Substitutions in a minibinder against M1-460

The binder covered a patch of helices and loops on M1-460, a protein from Bacillales, where aromatic side chains lay among acidic and basic ones. The target sequence may represent just one domain of the protein.

Target: MTESTKRVRISQWDALMLESLRSLGWSHEELIHRAQQNELPTDGQFDYTELATGLASKEPEVFVNAVTDGYQIKYNTIRGIRSWIAVALGREPELSLEEGSEAVTSELTQAEYDRLQQVLSLGWVIQEVRPATGDTAGMYRIVPAVQTN

Starting 69-residue minibinder: DRSFAELLREAERDPRGFERYARRLRRRFFRFMRRIRASGGAGEDSEEANTAADVYLAVMRALPALRAQ

Co-folded model of the target and the binder:
């Protein structure tokens, strides 16, 4: 298989802002248009002017590709992974910060697992605790790759 | 770190106080986010920045449950 498509890479905070805007139910075209016109909500979870004057303005092709084709996060932190799951998927993941056993644990459907796998930055691994079946969520643990040998 | 369940109990005990706290936290978080972005994004990956986001998002998630009352 030929690897012909690379997802653009965006910051963890840009990803959070984008995903929170997606939860508003806009089409890709509407989201892009509003961001380019700096017409994003002022009562939302984030200060979206930071997205409009940043990524959407300074790197418009990257922003459009991230919205339409998807993205990978440049550099995840463990708390950022928990935040992404909460914002993008609406779940309440568990966070363990104990040294040597850091993990984010969450129920994920197969579709949600696939989305997370696409955006997760290098150096992180999704371990299956219980597989998703049909539309029923499984249980997954996201850990640093160094913990898995 | 306070759990989401603890936040919900606090919000139910004093809804108006919790809403004021949430609004104050939002302003502080927005100011903090702007400061990090203005410095070229240095510190976005710090534990301080990610902890601030975690706390803020948990508080904001508790607000809809409060309003459903």
């Amino acid at each position: 298989m030929t690897e012909s498509t690379k997802r653009v890479r965006i910051s963890q905070w840009d990803a959070l802002m984008l995903e929170s805007l997606r939860s508003l139910g806009w089409s890709h075209e509407e989201l892009i248009h509003r961001a380019q016109q700096n017409e994003l909500p002022t009562d939302g979870q984030f200060d979206y002017t930071e997205l409009a004057t940043g990524l959407a303005s300074k790197e418009p092709e990257v922003f459009v590709n991230a919205v339409t084709d998807g993205y990978q996060i440049k550099y995840n932190t463990i708390r950022g992974i928990r935040s992404w799951i909460a914002v993008a998927l609406g779940r309440e993941p568990e966070l363990s910060l104990e040294e040597g056993s850091e993990a984010v644990t969450s129920e994920l459907t197969q579709a949600e697992y696939d989305r997370l796998q696409q955006v997760l930055s290098l150096g992180w691994v999704i371990q299956e605790v219980r597989p998703a079946t049909g539309d029923t969520a499984g249980m997954y643990r996201i850990v640093p790759a160094v913990q898995t040998n | 770190d306070r759990s989401f369940a603890e936040l919900l109990r606090e919000a139910e005990r004093d809804p108006r106080g919790f809403e004021r706290y949430a609004r104050r936290l939002r302003r502080r978080f927005f100011r903090f986010m702007r400061r990090i972005r203005a410095s070229g994004g240095a510190g976005e990956d710090s534990e301080e920045a990610n902890t601030a986001a975690d706390v803020y998002l948990a508080v904001m998630r508790a607000l809809p449950a409060l309003r459903a009352q």

The binder's second helix lay against target Trp13, Phe46 and the acidic Asp47 and Glu50, while its third helix reached target Arg79, Arg82 and Glu92. Each trial made substitutions in the baseline, the best design up to that point. All structures, and every gain, loss or lack of change described here, were computed rather than measured.

Trial 1. Phe4Tyr, Phe30Arg and Asn50Asp made a poorer predicted binder. Binder Phe4 had rested against target Glu92, Phe30 had covered target Gln45, Phe46 and Asp47, and Asn50 had hydrogen-bonded to target Gln12 and Thr77. Trading the ring at position 30 for a flexible, charged chain may have cost packing, but the variant could not be placed reliably, so its contacts were unknown. The starting design remained the baseline.

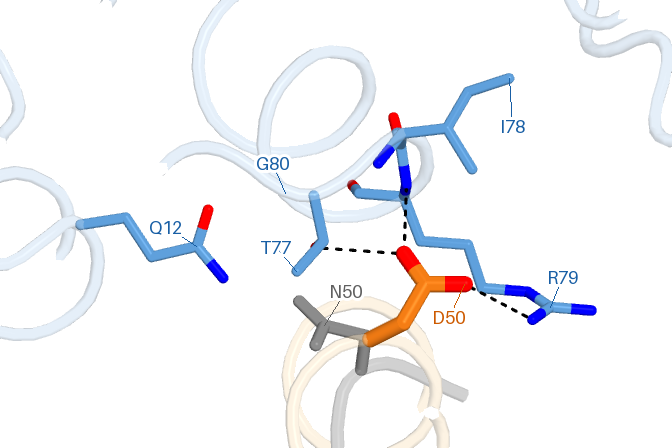
Binder Asn50Asp near target Gln12, Thr77 and Arg79, with the old side chain gray, the new one orange and target residues blue. In every panel, a dashed line is a polar contact in that particular model; a bond that most other predictions lack is treated as absent in the text.

Trial 2. With Phe30Arg, Asn50Asp and Pro64Asp, predicted affinity decreased sharply. Binder Pro64, in the third helix, had made no consistent contact with the target, and the other two substitutions repeated those of trial 1. No trustworthy complex emerged to show which mattered, and none was kept.

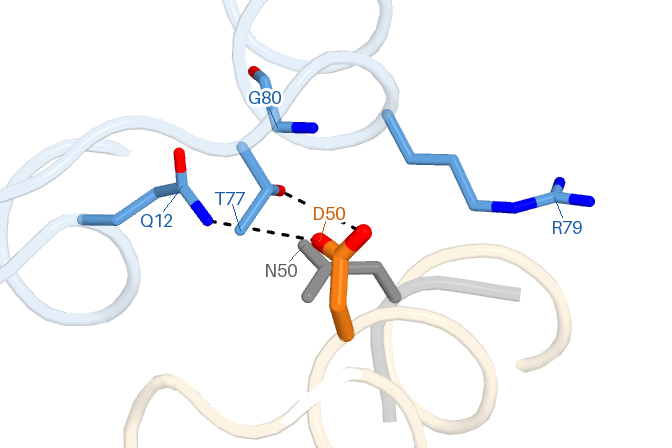
Binder Asn50Asp beside target Gln12, Thr77, Arg79 and Gly80.

Trial 3. Phe32Tyr, Asp45Glu and Leu57Asn were expected to reduce affinity greatly. Binder Phe32 had no regular target partner, the loop residue Asp45 had touched target Tyr75, and Leu57 had nestled against target Phe46 and Val87. A polar amide plausibly suited that greasy spot less well than leucine, although the variant's position was too uncertain to tell. The baseline stood.

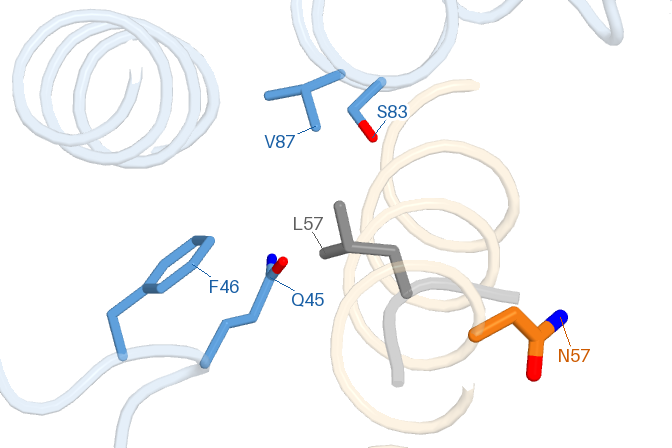
Binder Leu57Asn with target Gln45, Phe46, Ser83 and Val87.

Trial 4. Predicted binding was much weaker with Glu44Gln, Thr51Gln and Tyr56Asn, and they were dropped. Binder Glu44 had leaned on target Trp13, and Thr51 had hydrogen-bonded to target Arg79. Binder Tyr56, in the third helix, had both lain against target Gln45 and bonded to its backbone. Asparagine offered far less surface for such packing, but without a dependable model that explanation remained a guess.

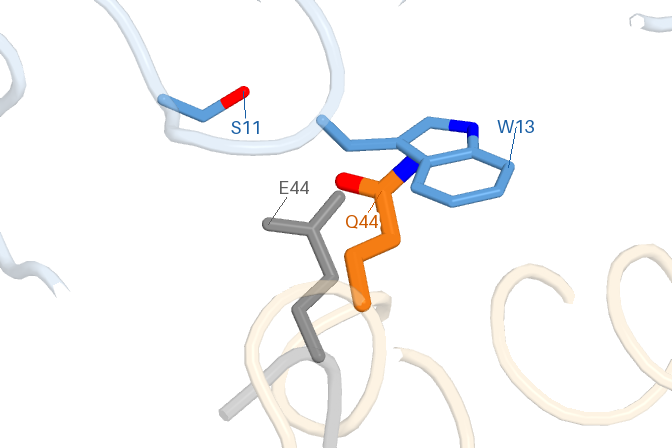
Binder Glu44Gln near target Ser11 and Trp13.

Trial 5. Phe4Tyr, Glu44Ala and Asn50Asp gave a far poorer predicted binder, which was set aside. Alanine removed most of the binder side chain that had met target Trp13. As in trials 1 and 2, the new binder Asp50 added a negative charge one helical turn from Asp54, which had already been paired with target Arg79. The two acids may have interfered, though the complex was again unresolved.

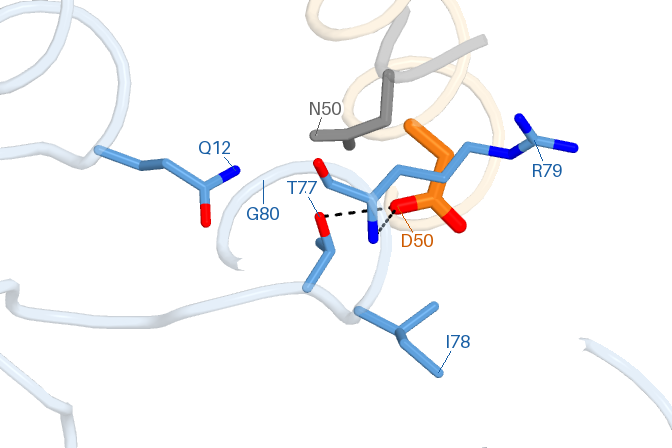
Binder Asn50Asp among target Gln12, Thr77, Ile78 and Arg79.

Trial 6. Met33Arg, Thr51Ile and Ala58Leu were predicted to boost binding greatly. In the second helix, binder Met33 had contacted target Trp13 and Met17. Arg33 kept the Trp13 contact and added packing and a salt bridge with target Glu50. Arginine probably suited this spot because its long chain could lie along a ring while its charged tip reached an acid. Binder Ile51 replaced a hydrogen bond to target Arg79 with packing, and Leu58 grazed target Arg82, where alanine had made no lasting contact. Binder Met60 also reached target Gln45, while the salt bridge from binder Arg37 to target Asp14 disappeared. The gain could not be assigned to one substitution, and all three entered the baseline.

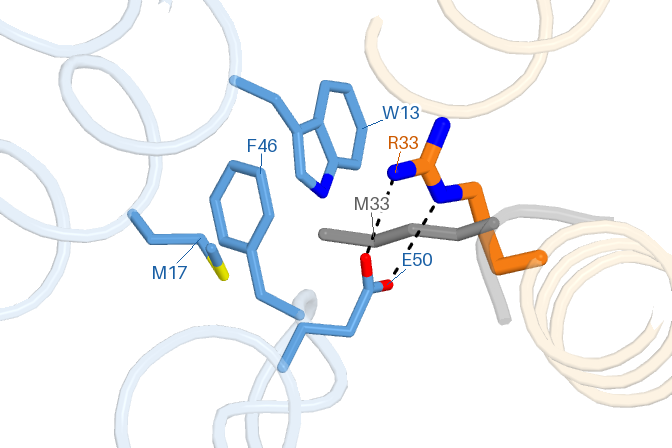
Binder Met33Arg with target Trp13, Met17, Phe46 and Glu50.

Trial 7. Predicted affinity increased with Phe4Tyr, Asn50Asp and Asp54Asn. Binder Tyr4 lay against target Glu92, as phenylalanine had. Binder Asn50 had by now only skimmed target Thr77 and Arg79, whereas Asp50 pressed against both, with a hydrogen bond to the threonine and a salt bridge to the arginine. Binder Asn54 gave up aspartate's salt bridges to target Arg79 and Arg82, but stayed against the former and hydrogen-bonded to the latter. Binder Arg61 gained hydrogen bonds to the backbone of target Gly90 and Arg91, and Asp1 reached target Leu97. In effect, the negative charge had moved one turn along the helix. That may explain why Asp50 fared better here than alongside Asp54, though the rest of the binder also differed. This design became the baseline.

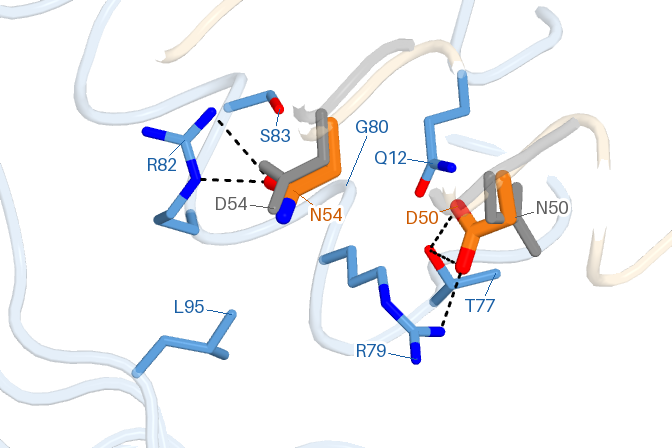
Binder Asp54Asn and Asn50Asp with target Thr77, Arg79, Arg82 and Ser83.

Trial 8. Tyr4Leu, Leu58Trp and Arg61Lys were predicted to diminish binding severely. None of the new residues held a consistent contact. Binder position 4 left target Glu92, position 58 left target Arg82, and Lys61 reproduced neither arginine's salt bridge to target Glu92 nor its backbone hydrogen bonds. Lysine retained the charge, so the reach and branched hydrogen-bonding tip of arginine may have mattered. Binder Asp1 also lost its hold on target Arg79 and Leu97. The baseline was retained.

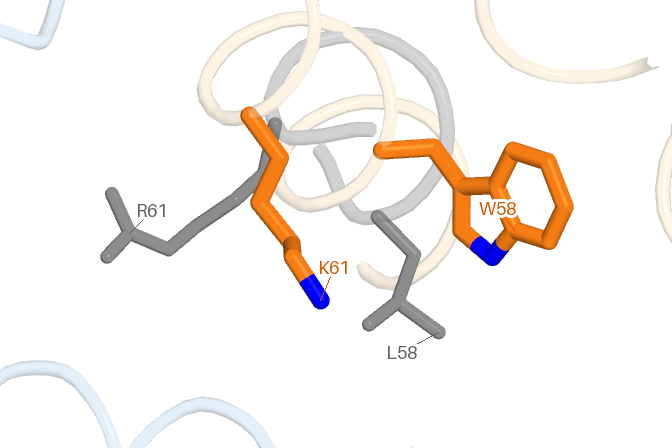
Binder Arg61Lys and Leu58Trp, with the old binder laid onto the new pose and no target residue near enough to draw.

Trial 9. Ile51Leu, Asn54Phe and Tyr56Asn produced a much poorer predicted binder and were discarded. Binder Leu51 only brushed target Arg79, and Phe54 lay against target Arg82 and Ser83 without asparagine's hydrogen bond. Binder Asn56 still bonded to the backbone of target Gln45 but lacked the packing that the tyrosine had supplied. The binder settled in a different position, and its Leu57 came away from target Trp13 and Phe46. Losing this nonpolar contact probably outweighed the new contacts formed by binder Asp1 and Arg26.

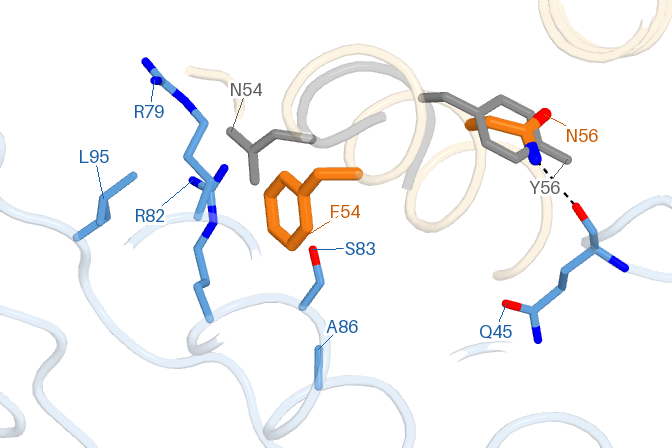
Binder Asn54Phe and Tyr56Asn with target Gln45, Arg79, Arg82 and Ser83.

Trial 10. After Phe29Trp, Leu58Ile and Met60Arg, predicted binding was far weaker. Binder Phe29, Leu58 and Met60 had rested on target Trp13, Arg82 and Gln45, respectively. A larger ring, a branch closer to the backbone or a new charge could each have upset the fit, and no credible placement was obtained to distinguish them. The baseline was unchanged.

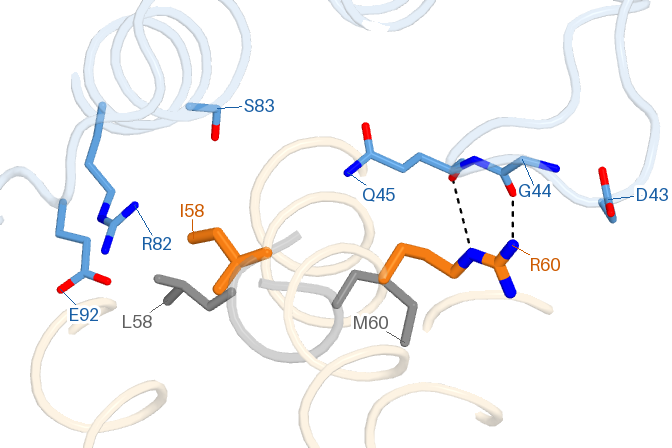
Binder Met60Arg and Leu58Ile near target Gln45, Arg82 and Glu92.

Trial 11. Tyr4Asn, Phe30His and Leu58Asp were expected to reduce affinity substantially. Binder His30 stayed against target Phe46 and Asp47 and hydrogen-bonded to the backbone of Gln45, while binder Asp58 formed a salt bridge with target Arg82. However, binder Asn4 lost target Glu92, and the bond from binder Arg61 to target Gly90 vanished. The new polar links apparently did not repay the lost contacts, perhaps because polar groups must shed water to pair up. Nothing was carried forward.

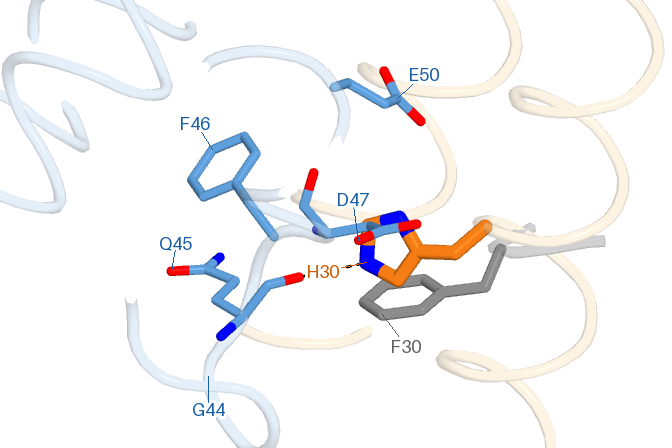
Binder Phe30His with target Gln45, Phe46 and Asp47.

Trial 12. Predicted affinity fell steeply with Tyr4Leu, Phe29Glu and Arg33Glu, which were rejected. Binder Phe29 and Arg33 had both contacted target Trp13, and Arg33 had paired with target Glu50. Two glutamates near the target's acidic patch would probably have been repelled, while Leu4 removed the ring beside target Glu92. The modelled complex was too uncertain to confirm this.

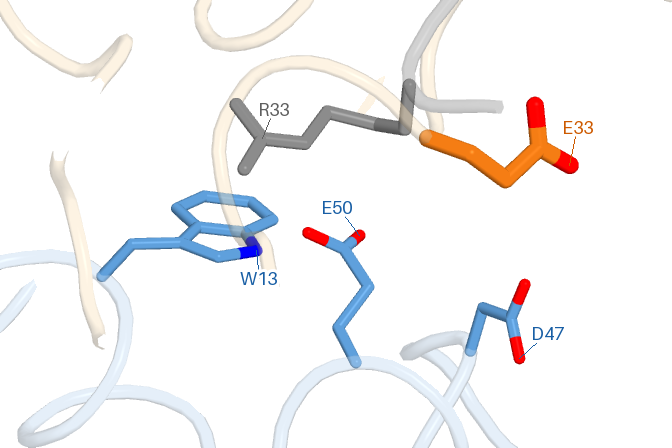
Binder Arg33Glu near target Trp13, Asp47 and Glu50, with the variant laid onto the earlier design's pose.

Trial 13. Asp1Thr, Phe30Trp and Met60Phe were predicted to diminish binding markedly. Binder Thr1 lost the salt bridge to target Arg79 and the contact with Leu97. Binder Trp30 only glanced off target Asp47 and Glu50, instead of covering Gln45, Phe46 and Asp47, and binder Phe60 moved from target Gln45 to Ser20 and Val87. The whole binder was displaced, perhaps by the bulkier rings. Although its Asp50 found new backbone hydrogen bonds, its Tyr4 and Ile51 lost their packing. The baseline stayed in place.

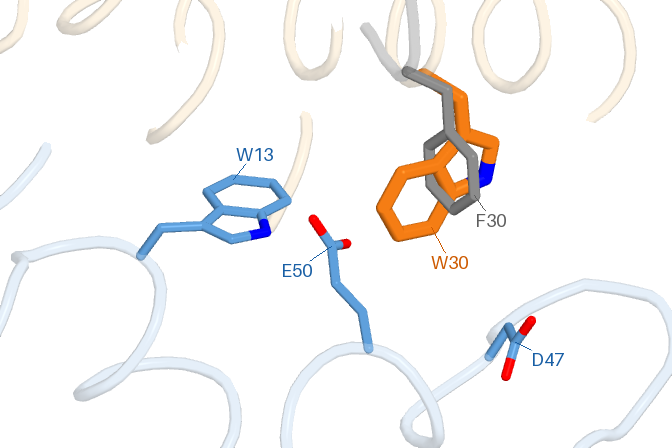
Binder Phe30Trp near target Trp13, Asp47 and Glu50, with the old binder laid onto the new pose.

Trial 14. The variant carrying Asp1Tyr, Tyr4Phe and Asp50Pro was a far poorer predicted binder. Binder Asp1 and Asp50 had both formed salt bridges with target Arg79, and neither replacement was charged. Proline might also have distorted the third helix, whereas Phe4 merely restored the starting residue. With no reliable structure, these remained inferences, and the variant was dropped.

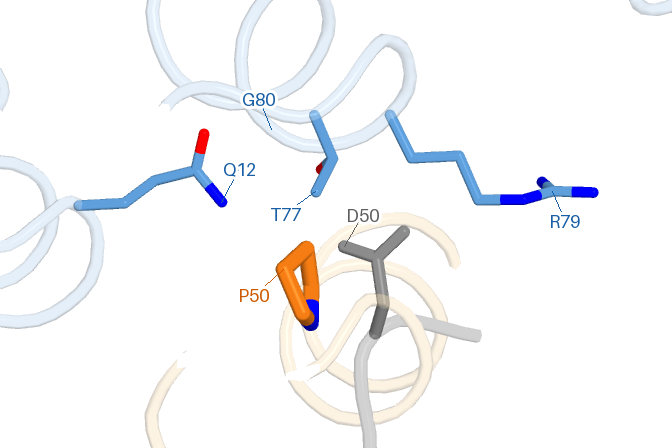
Binder Asp50Pro beside target Gln12, Thr77 and Arg79.

Trial 15. Tyr4Ile, Phe30Tyr and Tyr56Met made predicted binding much weaker. Binder Ile4 still met target Glu92, and Tyr30 contacted target Trp13, Phe46 and Asp47 while hydrogen-bonding to the backbone of Gln45 and Asp47. Binder Met56, however, made only slight contact with target Trp13 and Gln45 and lacked tyrosine's backbone bond. Binder Arg37 also lost its salt bridge to target Asp47. With contacts both gained and lost, the structure did not clearly explain so large a drop. The baseline was kept.

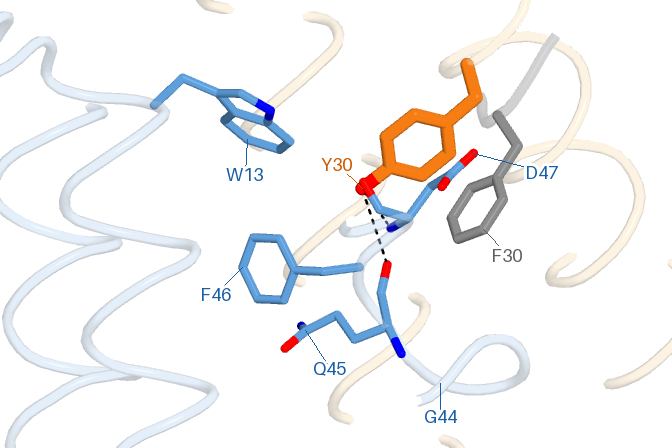
Binder Phe30Tyr with target Trp13, Gln45, Phe46 and Asp47.

Trial 16. With Glu44Asp, Ile51Thr and Asn54Asp, predicted affinity decreased. Binder Asp44 lost glutamate's faint contact with target Trp13, and Thr51 scarcely reached target Arg79. Binder Asp54 recovered its salt bridges to target Arg79 and Arg82, but binder Asp50 lost its own to Arg79. This fitted the idea that the two aspartates competed, although the loss of isoleucine's packing could also have contributed. The substitutions were not adopted.

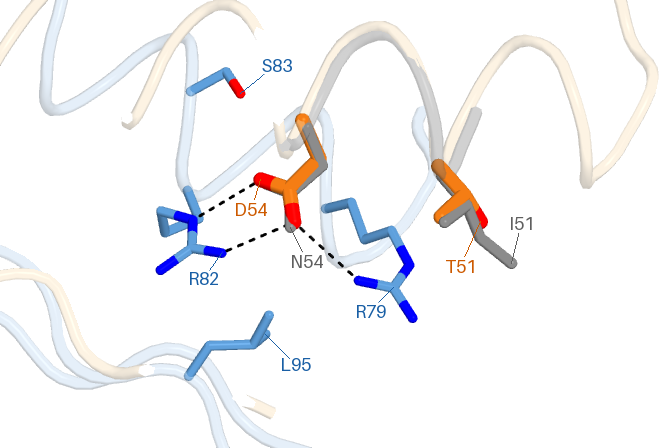
Binder Asn54Asp and Ile51Thr with target Arg79, Arg82 and Ser83.

The best design overall came from trial 7 and carried Phe4Tyr, Met33Arg, Asn50Asp, Thr51Ile, Asp54Asn and Ala58Leu. It was a far better predicted binder than the starting design, and its interface was modelled with confidence.

Final sequence: DRSYAELLREAERDPRGFERYARRLRRRFFRFRRRIRASGGAGEDSEEADIAANVYLLVMRALPALRAQ

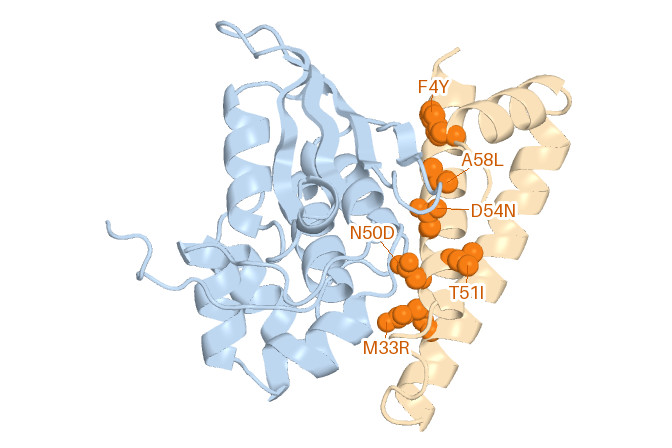
The whole final complex, with the target pale blue, the binder pale orange and side chains that differ from the start as orange spheres.

Because substitutions always came in groups, the preference at any single position remained an inference. Around target Trp13, Gln45 and Phe46, the predictions favored nonpolar and aromatic binder side chains: Phe29, Phe30, Leu57 and Met60, with Tyr56 supplying both packing and a backbone hydrogen bond. Target Asp47 and Glu50 were best met by positive charge, from binder Arg33 and Arg37. Around target Arg79 and Arg82, the favored arrangement was acids at binder positions 1 and 50, a neutral amide at 54, and aliphatic side chains at 51 and 58. At target Glu92 and its loop, it was binder Arg61 together with a ring at position 4.

The predictions disfavored designs with aspartate at both binder positions 50 and 54, acids at 29 and 33, or tryptophan at 29, 30 or 58. They also went against designs that gave up Tyr56, Leu57 or Arg61, and an added hydrogen bond or salt bridge did not rescue variants that lost packing elsewhere.